Side-chain edits in a nanobody designed against a YsxB-like protein

The starting design is a 113-residue nanobody that sits across a helix and neighbouring strands of its target, a YsxB-like protein. All structures and outcomes described here are model predictions, untested by experiment.

Target sequence: MIDITVRKDRLTVSGHAGYAASGEDIICAAVTALSITLFKSLTDLTEDKIEYDVQPGWVDVKYRDLSEKAKALVDSFFIGICLVADEFPGYIRIL

Starting design: DVQLQASGGGSVQAGGSLRLSCVASQNLDDDIIMGWYRQVPGSQRERVALIRSTVPVYAGSVEGRFTISRDNAKNSIYLQMNNLKPEDSAVYYCRADADREYWGQGTQVTVSS

Co-folded model of the target and the binder:
């Protein structure tokens, strides 16, 4: 199970889908791609200050007073996570 | 602390419509995810519809039939439920994700065939 939070000042991704073996888990791959794209986009496309921590099975992004561009990037991440969650019921929780 | 009050539940025949309302006790930033979950006895709560700013996302089982909307001036979200089915019967809970998650009391929806 992957647990996702999107709060006012913080975004977290934790856990593993358990859909398939490591290296073959398409749900984990999709969530990782969305998470990495969010971090690179925030860093490369905005001037927002982002605190970012990545551990195995854990992503933690802290931010404050996001610019409009950064808000759109977080919205894009939220849309992507919900689409994956709907395609694979029971593997992703949005908390 | 944020308090959420859900209302608008009731009994309706299959194919009917209901509109749920959820009022927050204070003004919430539109960057806050708000939405609706539902629960039948003996099951976990399941996501129905979420909205962040003006961007809605729906569970596949309700897409095309339910519409979530937000009125920031009234600190409210709404769920318009059309073409209701017996399997939509549940307690519907409003949720807001501010500094932590907040839940409303729930409102019962009963759809008879």
């Amino acid at each position: 199970m992957i647990d996702i939070t999107v709060r006012k000042d913080r975004l977290t991704v934790s856990g593993h889908a358990g859909y398939a073996a490591s290296g073959e888990d398409i749900i984990c791959a999709a969530v990782t791609a969305l998470s990495i794209t969010l971090f690179k986009s925030l860093t490369d496309l905005t001037e927002d200050k982002i605190e970012y921590d990545v551990q195995p099975g854990w992503v933690d992004v802290k931010y404050r007073d996001l610019s409009e561009k950064a808000k759109a990037l977080v919205d894009s991440f939220f849309i992507g996570i919900c689409l994956v969650a709907d395609e694979f019921p029971g593997y992703i929780r949005i908390l | 602390d944020v308090q959420l009050q859900a209302s608008g539940g009731g009994s309706v025949q299959a194919g009917g419509s209901l509109r749920l309302s959820c009022v927050a006790s204070q003004n919430l930033d539109d960057d806050i995810i708000m939405g609706w979950y539902r629960q039948v006895p003996g099951s976990q709560r399941e996501r129905v519809a979420l909205i962040r700013s003006t961007v809605p996302v729906y569970a596949g089982s309700v897409e095309g039939r339910f519409t979530i909307s937000r009125d920031n001036a009234k600190n409210s979200i709404y769920l318009q439920m059309n073409n209701l089915k017996p399997e939509d019967s549940a307690v519907y809970y409003c949720r807001a994700d501010a500094d932590r998650e907040y839940w409303g009391q729930g409102t019962q929806v009963t759809v008879s065939s």

Numbering is sequential along each chain, not by an antibody scheme. Binder Ile33 in CDR1 and Leu50, Arg52 and Val57 in CDR2 gather around target Phe78. Binder Asp31, Arg47, Arg52 and Asp97 form salt bridges with target Lys71, Asp86, Asp75 and Arg7, respectively. Each variant is built on and compared with the best design so far, called the template.

(1) The I32K/R52Y/Y58L variant is predicted to be a weaker binder than the template. It cannot be placed reliably on the target. Binder Ile32 and Tyr58 are peripheral, so losing the salt bridge from Arg52 to target Asp75 is one possible cause.

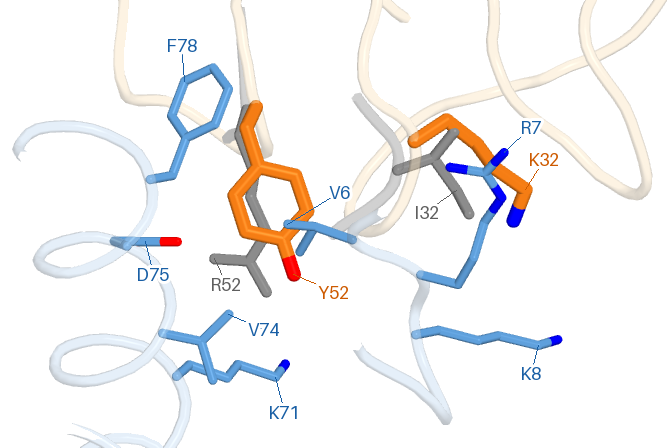
R52Y and I32K near target Lys8, Asp75 and Phe78, with old side chains gray, new ones orange and target residues blue. Only one of the repeated predictions is pictured each time, with dashes for its possible hydrogen bonds; some don't hold up in repeat predictions, and the text doesn't count them.

(2) I32N/L50V/V57Y/R95Y is expected to weaken binding. In the template, Leu50 and Val57 flank target Phe78, and Arg95 hydrogen-bonds to the backbone of target Leu95. The edits may disturb both sites, but the variant's placement is too uncertain to tell.

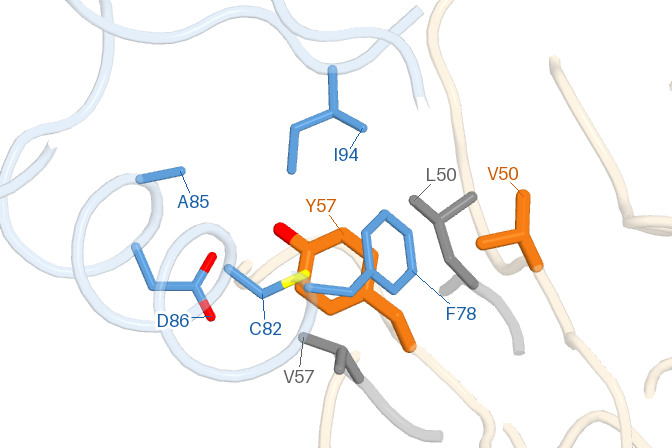
V57Y and L50V near target Phe78, Cys82 and Ile94.

(3) Our model estimates that D29R/D31V/A59Y diminishes binding. No dependable pose emerges. Valine cannot keep the salt bridge from binder Asp31 to target Lys71, and Arg29 may be repelled by target Lys8.

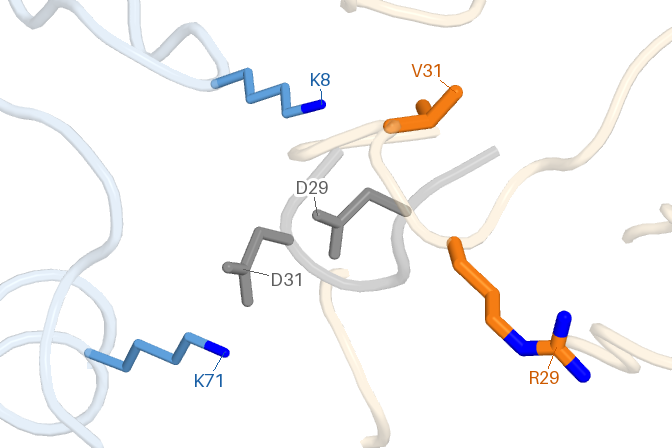
D31V and D29R, laid onto the template's pose, near target Lys8 and Lys71.

(4) The I33L/R95Y variant is a weaker predicted binder than the template. Binder Ile33 rests against target Val6 and Phe78, and Arg95 against target Leu95. The new contacts are uncertain, leaving the cause unresolved.

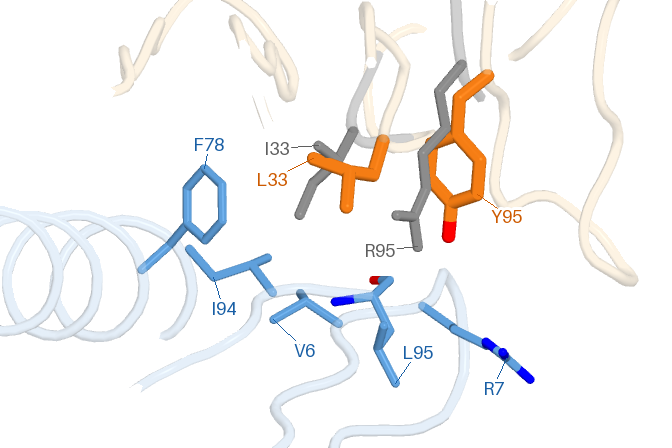
R95Y and I33L near target Val6, Phe78 and Leu95.

(5) R52L/S53Y is expected to improve binding. Binder Leu52 gives up the salt bridge but packs against target Asp75 and Phe78. Where serine has no lasting contact, Tyr53 covers target Leu66, Lys71, Val74 and Asp75, and its backbone joins binder Thr54 in hydrogen-bonding to Asp75. Burying the ring against the helix plausibly outweighs the lost charge pair. This variant becomes the template.

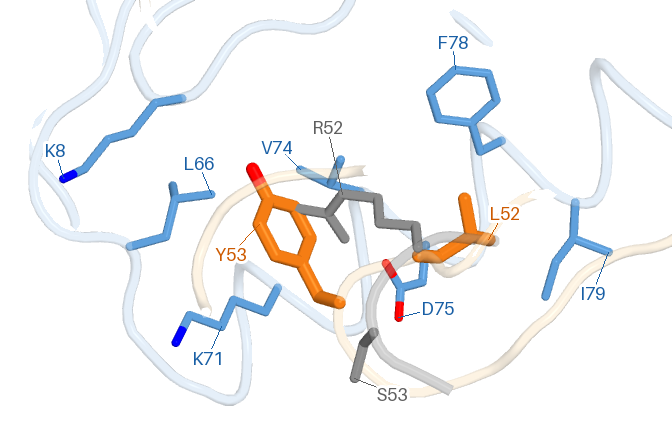
R52L and S53Y near target Leu66, Lys71, Val74, Asp75 and Phe78.

(6) Our model estimates that I33M/E101P boosts binding. Binder Met33 meets target Val6 and Phe78 as isoleucine does, while Pro101 forfeits a salt bridge to target Arg7. Flexible methionine may fit better, but the contacts do not explain the gain. Both edits are carried forward.

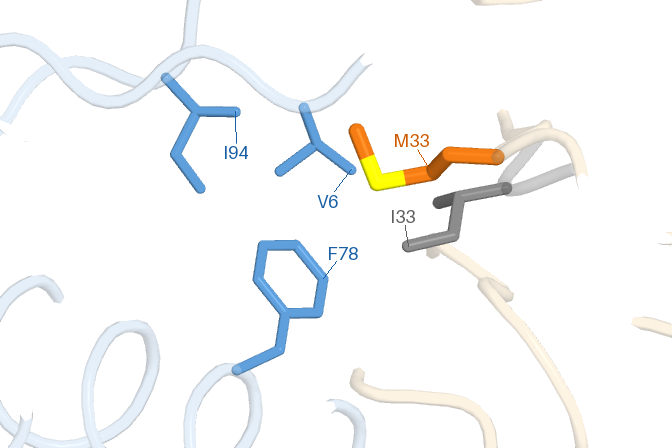
I33M near target Val6, Phe78 and Ile94.

(7) The L52F/D99E variant is computed to bind more weakly than the template. Binder Phe52 extends its packing from target Val6 to Val74 and Phe78, while position 99 still only grazes target Arg7. Nothing in these contacts accounts for the decline.

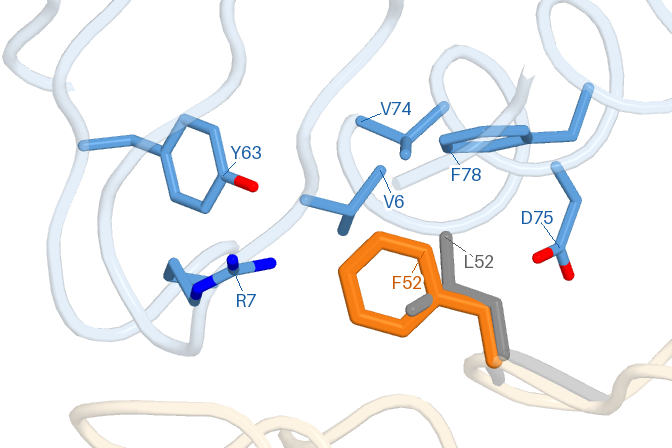
L52F near target Val6, Val74 and Phe78.

(8) Y53V/Y58F is expected to weaken binding greatly. Binder Val53 keeps the backbone hydrogen bond and still meets target Lys71, but no longer packs against target Val74 or Asp75. Since binder position 58 stays peripheral, the smaller side chain at 53 is the likelier cause.

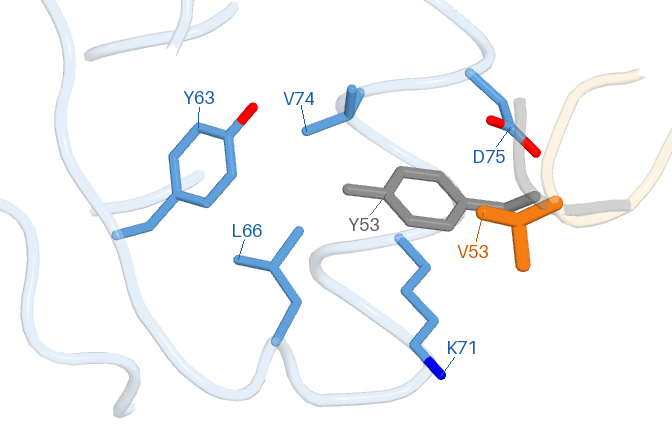
Y53V near target Lys71, Val74 and Asp75.

(9) Our model estimates that L50M/R95E/D97G leaves binding about the same. Binder position 50 shifts from target Phe78 to Ile94. Glu95 loses a hydrogen bond but removes a positive charge near target Arg7, and Gly97 trades the salt bridge to Arg7 for backbone pairing with target Lys8. Gains and losses may cancel, and the template stays.

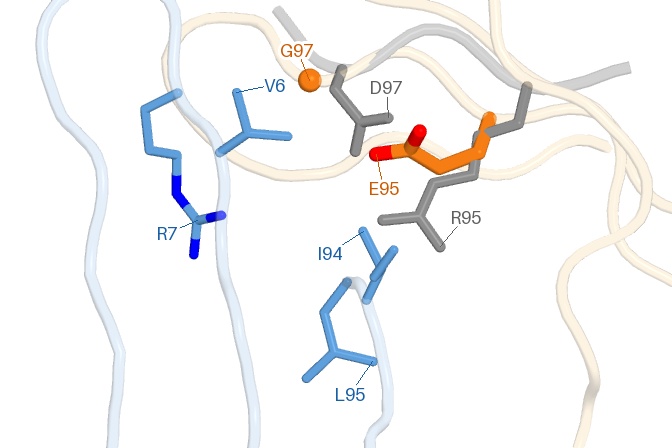
D97G and R95E near target Arg7 and Leu95.

(10) The D31W/Y53D variant is predicted to be a weaker binder than the template. Binder Trp31 replaces the salt bridge to target Lys71 with broad packing that includes target Tyr63, Leu66 and Val74. This apparently cannot offset exchanging the Tyr53 ring for a negative charge beside target Asp75.

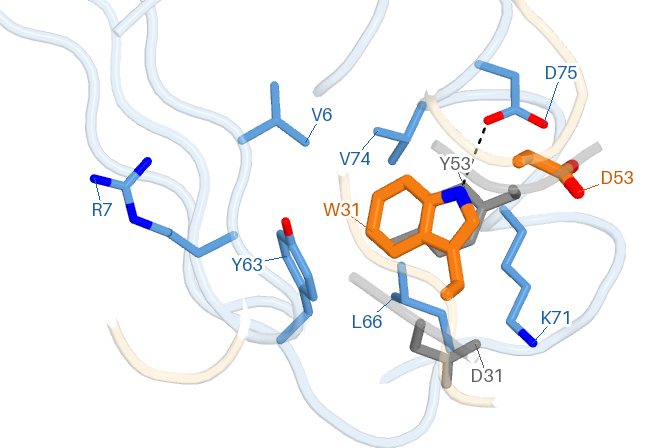
D31W and Y53D near target Tyr63, Leu66, Lys71 and Asp75.

(11) Y53G/D99T is expected to weaken binding sharply, and the model finds no convincing placement. Binder Asp99 hardly reaches the target, so the loss probably comes from glycine, which loosens the loop and offers no side chain to cover target Lys71 and Val74.

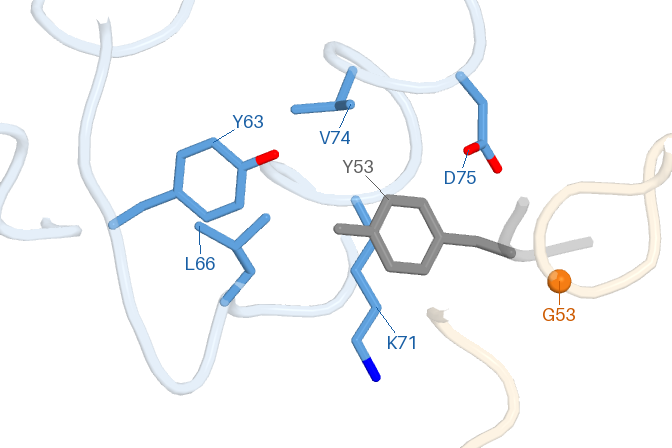
Y53G near target Lys71, Val74 and Asp75.

(12) Our model estimates that L50R/L52I greatly diminishes binding. Binder Ile52 keeps its contact with target Val6 and adds Phe78. Arg50 gains hydrogen bonds to the target backbone, but puts positive charge near target Arg7 while lying against Phe78. Repulsion and the cost of burying a charge may dominate.

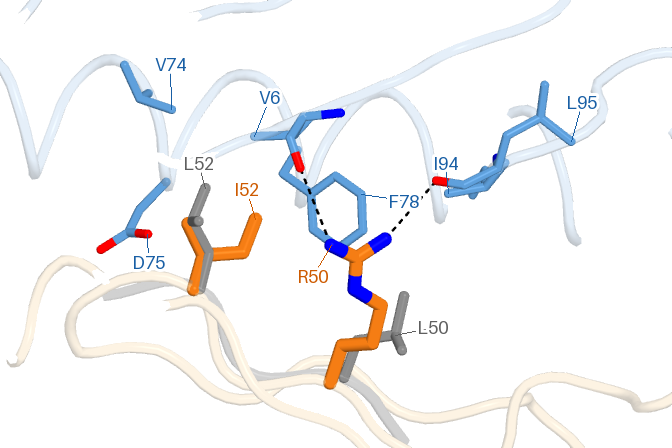
L50R and L52I near target Val6, Phe78 and Leu95.

(13) The Y53L/T54R/A59I variant is about equal to the template in predicted binding and is not kept. Binder Leu53 still covers target Lys71 and Val74, suggesting that a sizeable aliphatic group can stand in for the ring. Arg54 pairs with target Glu68 but approaches positively charged Lys71, and binder Ile59 remains at the margin.

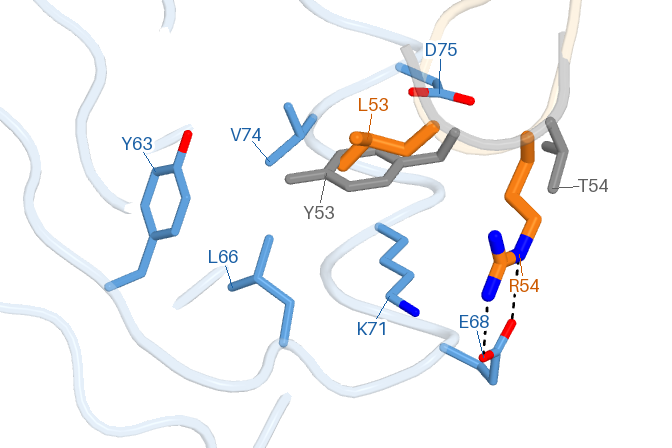
Y53L and T54R near target Glu68, Lys71 and Val74.

(14) Y53D/T54D is expected to weaken binding. Binder Asp53 loses the packing against target Lys71 and Val74 and brings like charge to target Asp75, while Asp54 drops threonine's hydrogen bonds to that residue. Lost nonpolar cover and repulsion probably both contribute.

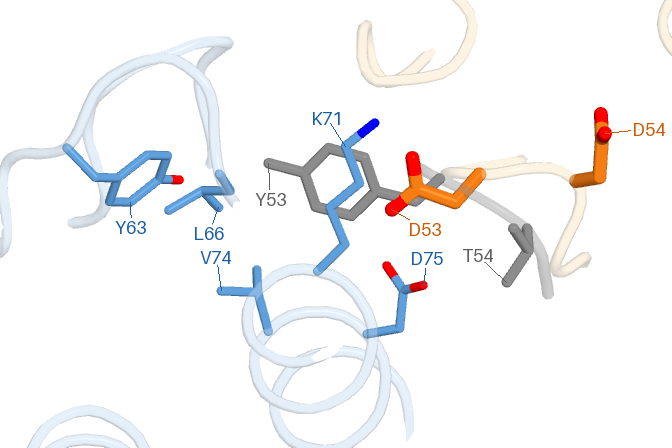
Y53D and T54D near target Lys71, Val74 and Asp75.

(15) Our model estimates that D29E/Y53E severely diminishes binding. Binder Glu29 preserves a salt bridge to target Lys8, which points to Glu53 as the likelier cause. It loses target Val74 and the backbone hydrogen bond to Asp75, and lies near another target acid, Glu68.

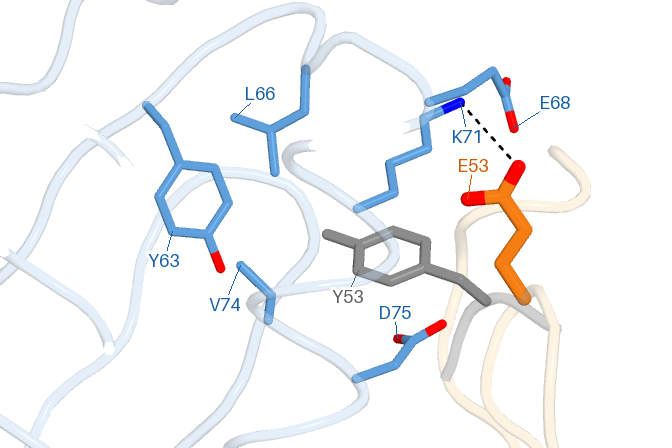
Y53E near target Glu68, Val74 and Asp75.

(16) The D31S/T54D/A98D variant is a stronger predicted binder than the template. Binder Ser31 hydrogen-bonds to target Lys8, and binder Asp30 takes over the salt bridge to target Lys71. Asp98 keeps its backbone pairing with target Lys8, while Asp54 loses the hydrogen bonds to target Asp75. The rearranged CDR1 contacts may help, though no edit is isolated. All three enter the template.

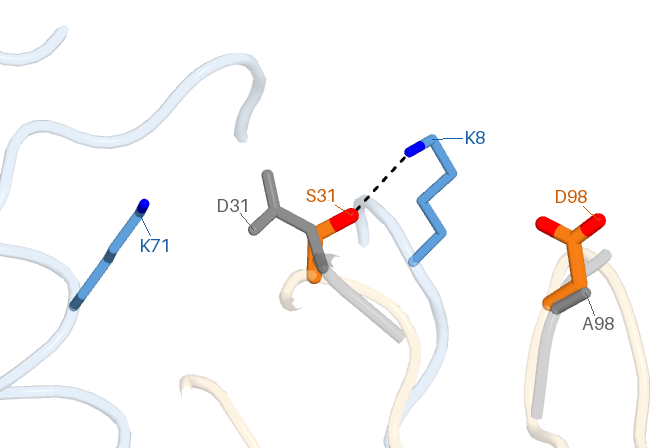
A98D and D31S near target Lys8 and Lys71.

(17) I32V/L52F/P56A/D99E is expected to improve binding. Binder Phe52 packs against target Val6, Val74 and Phe78, where leucine makes only glancing contact. The other edited positions change little in their contacts, but the backbones of binder Asp54 and Val55 gain hydrogen bonds to target Asp75. Because L52F/D99E fares worse in variant 7, context appears to matter; removing Pro56 may let CDR2 settle around the ring. This variant becomes the template.

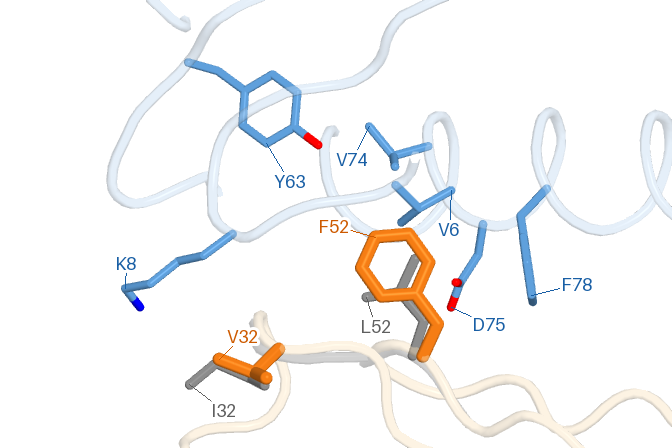
L52F and I32V near target Val6, Lys8, Val74 and Phe78.

(18) Our model estimates that L50F/D98Y greatly diminishes binding. Binder Tyr98 retains backbone pairing with target Lys8, whereas Phe50 loses leucine's contact with target Phe78, as does binder Val55. The ring may be too bulky here, although removing an acid near target Lys8 could also matter.

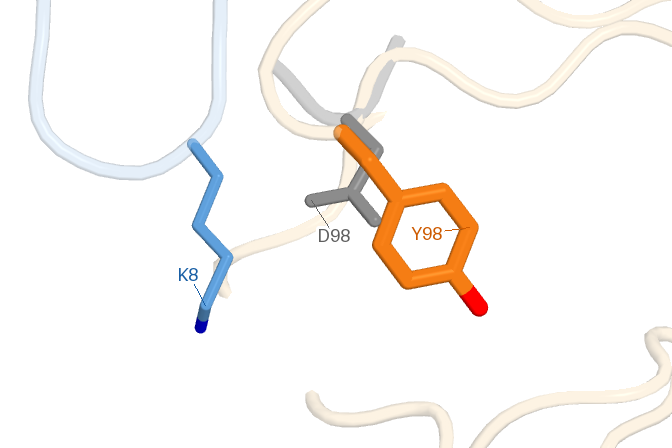
D98Y near target Lys8.

(19) The D30E/F52W variant is modelled as a weaker binder than the template. Binder Glu30 forms a salt bridge to target Lys71, which Asp30 no longer holds steadily, and Trp52 additionally reaches target Leu11. However, binder Val55 leaves target Phe78 and Asp97 loses its backbone pairing with target Lys8, so the larger ring may displace other parts of the interface.

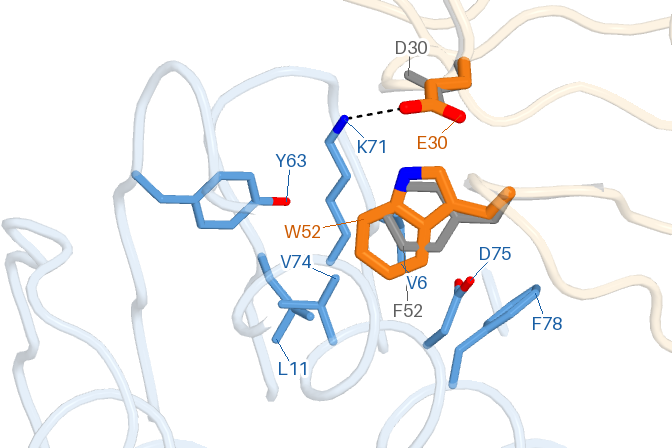
F52W and D30E near target Leu11, Lys71 and Phe78.

The best design overall is variant 17, which accumulates the edits of variants 5, 6, 16 and 17. It has a confidently modelled interface and is predicted to bind far better than the starting design.

Final design: DVQLQASGGGSVQAGGSLRLSCVASQNLDDSVMMGWYRQVPGSQRERVALIFYDVAVYAGSVEGRFTISRDNAKNSIYLQMNNLKPEDSAVYYCRADDERPYWGQGTQVTVSS

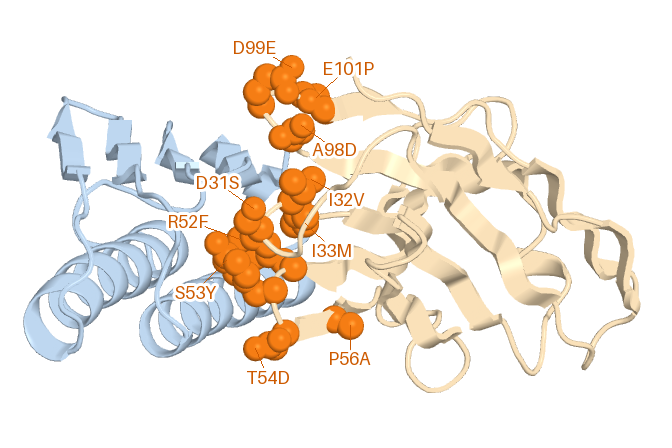
The final complex, with the target pale blue, the binder pale orange and side chains that differ from the start as orange spheres.

For this target, the predictions favor a nonpolar core in which binder Met33, Leu50, Phe52, Val55 and Val57 surround target Phe78, with Phe52 also reaching target Val6 and Val74. Beside it, binder position 53 needs a large, uncharged side chain, tyrosine or possibly leucine, lying across target Lys71 and Val74. Polar contacts frame the core: the CDR2 backbone bonds to target Asp75, binder Asp29, Ser31 and the CDR3 backbone engage target Lys8, and binder Arg47 pairs with target Asp86.

The predictions disfavor variants with small or acidic residues at binder position 53, arginine or phenylalanine at 50, or tryptophan at 52, although each was tried alongside other edits. Added contacts alone do not ensure better predicted binding, and larger side chains appear to help most when the surrounding loop can keep its packing and hydrogen bonds.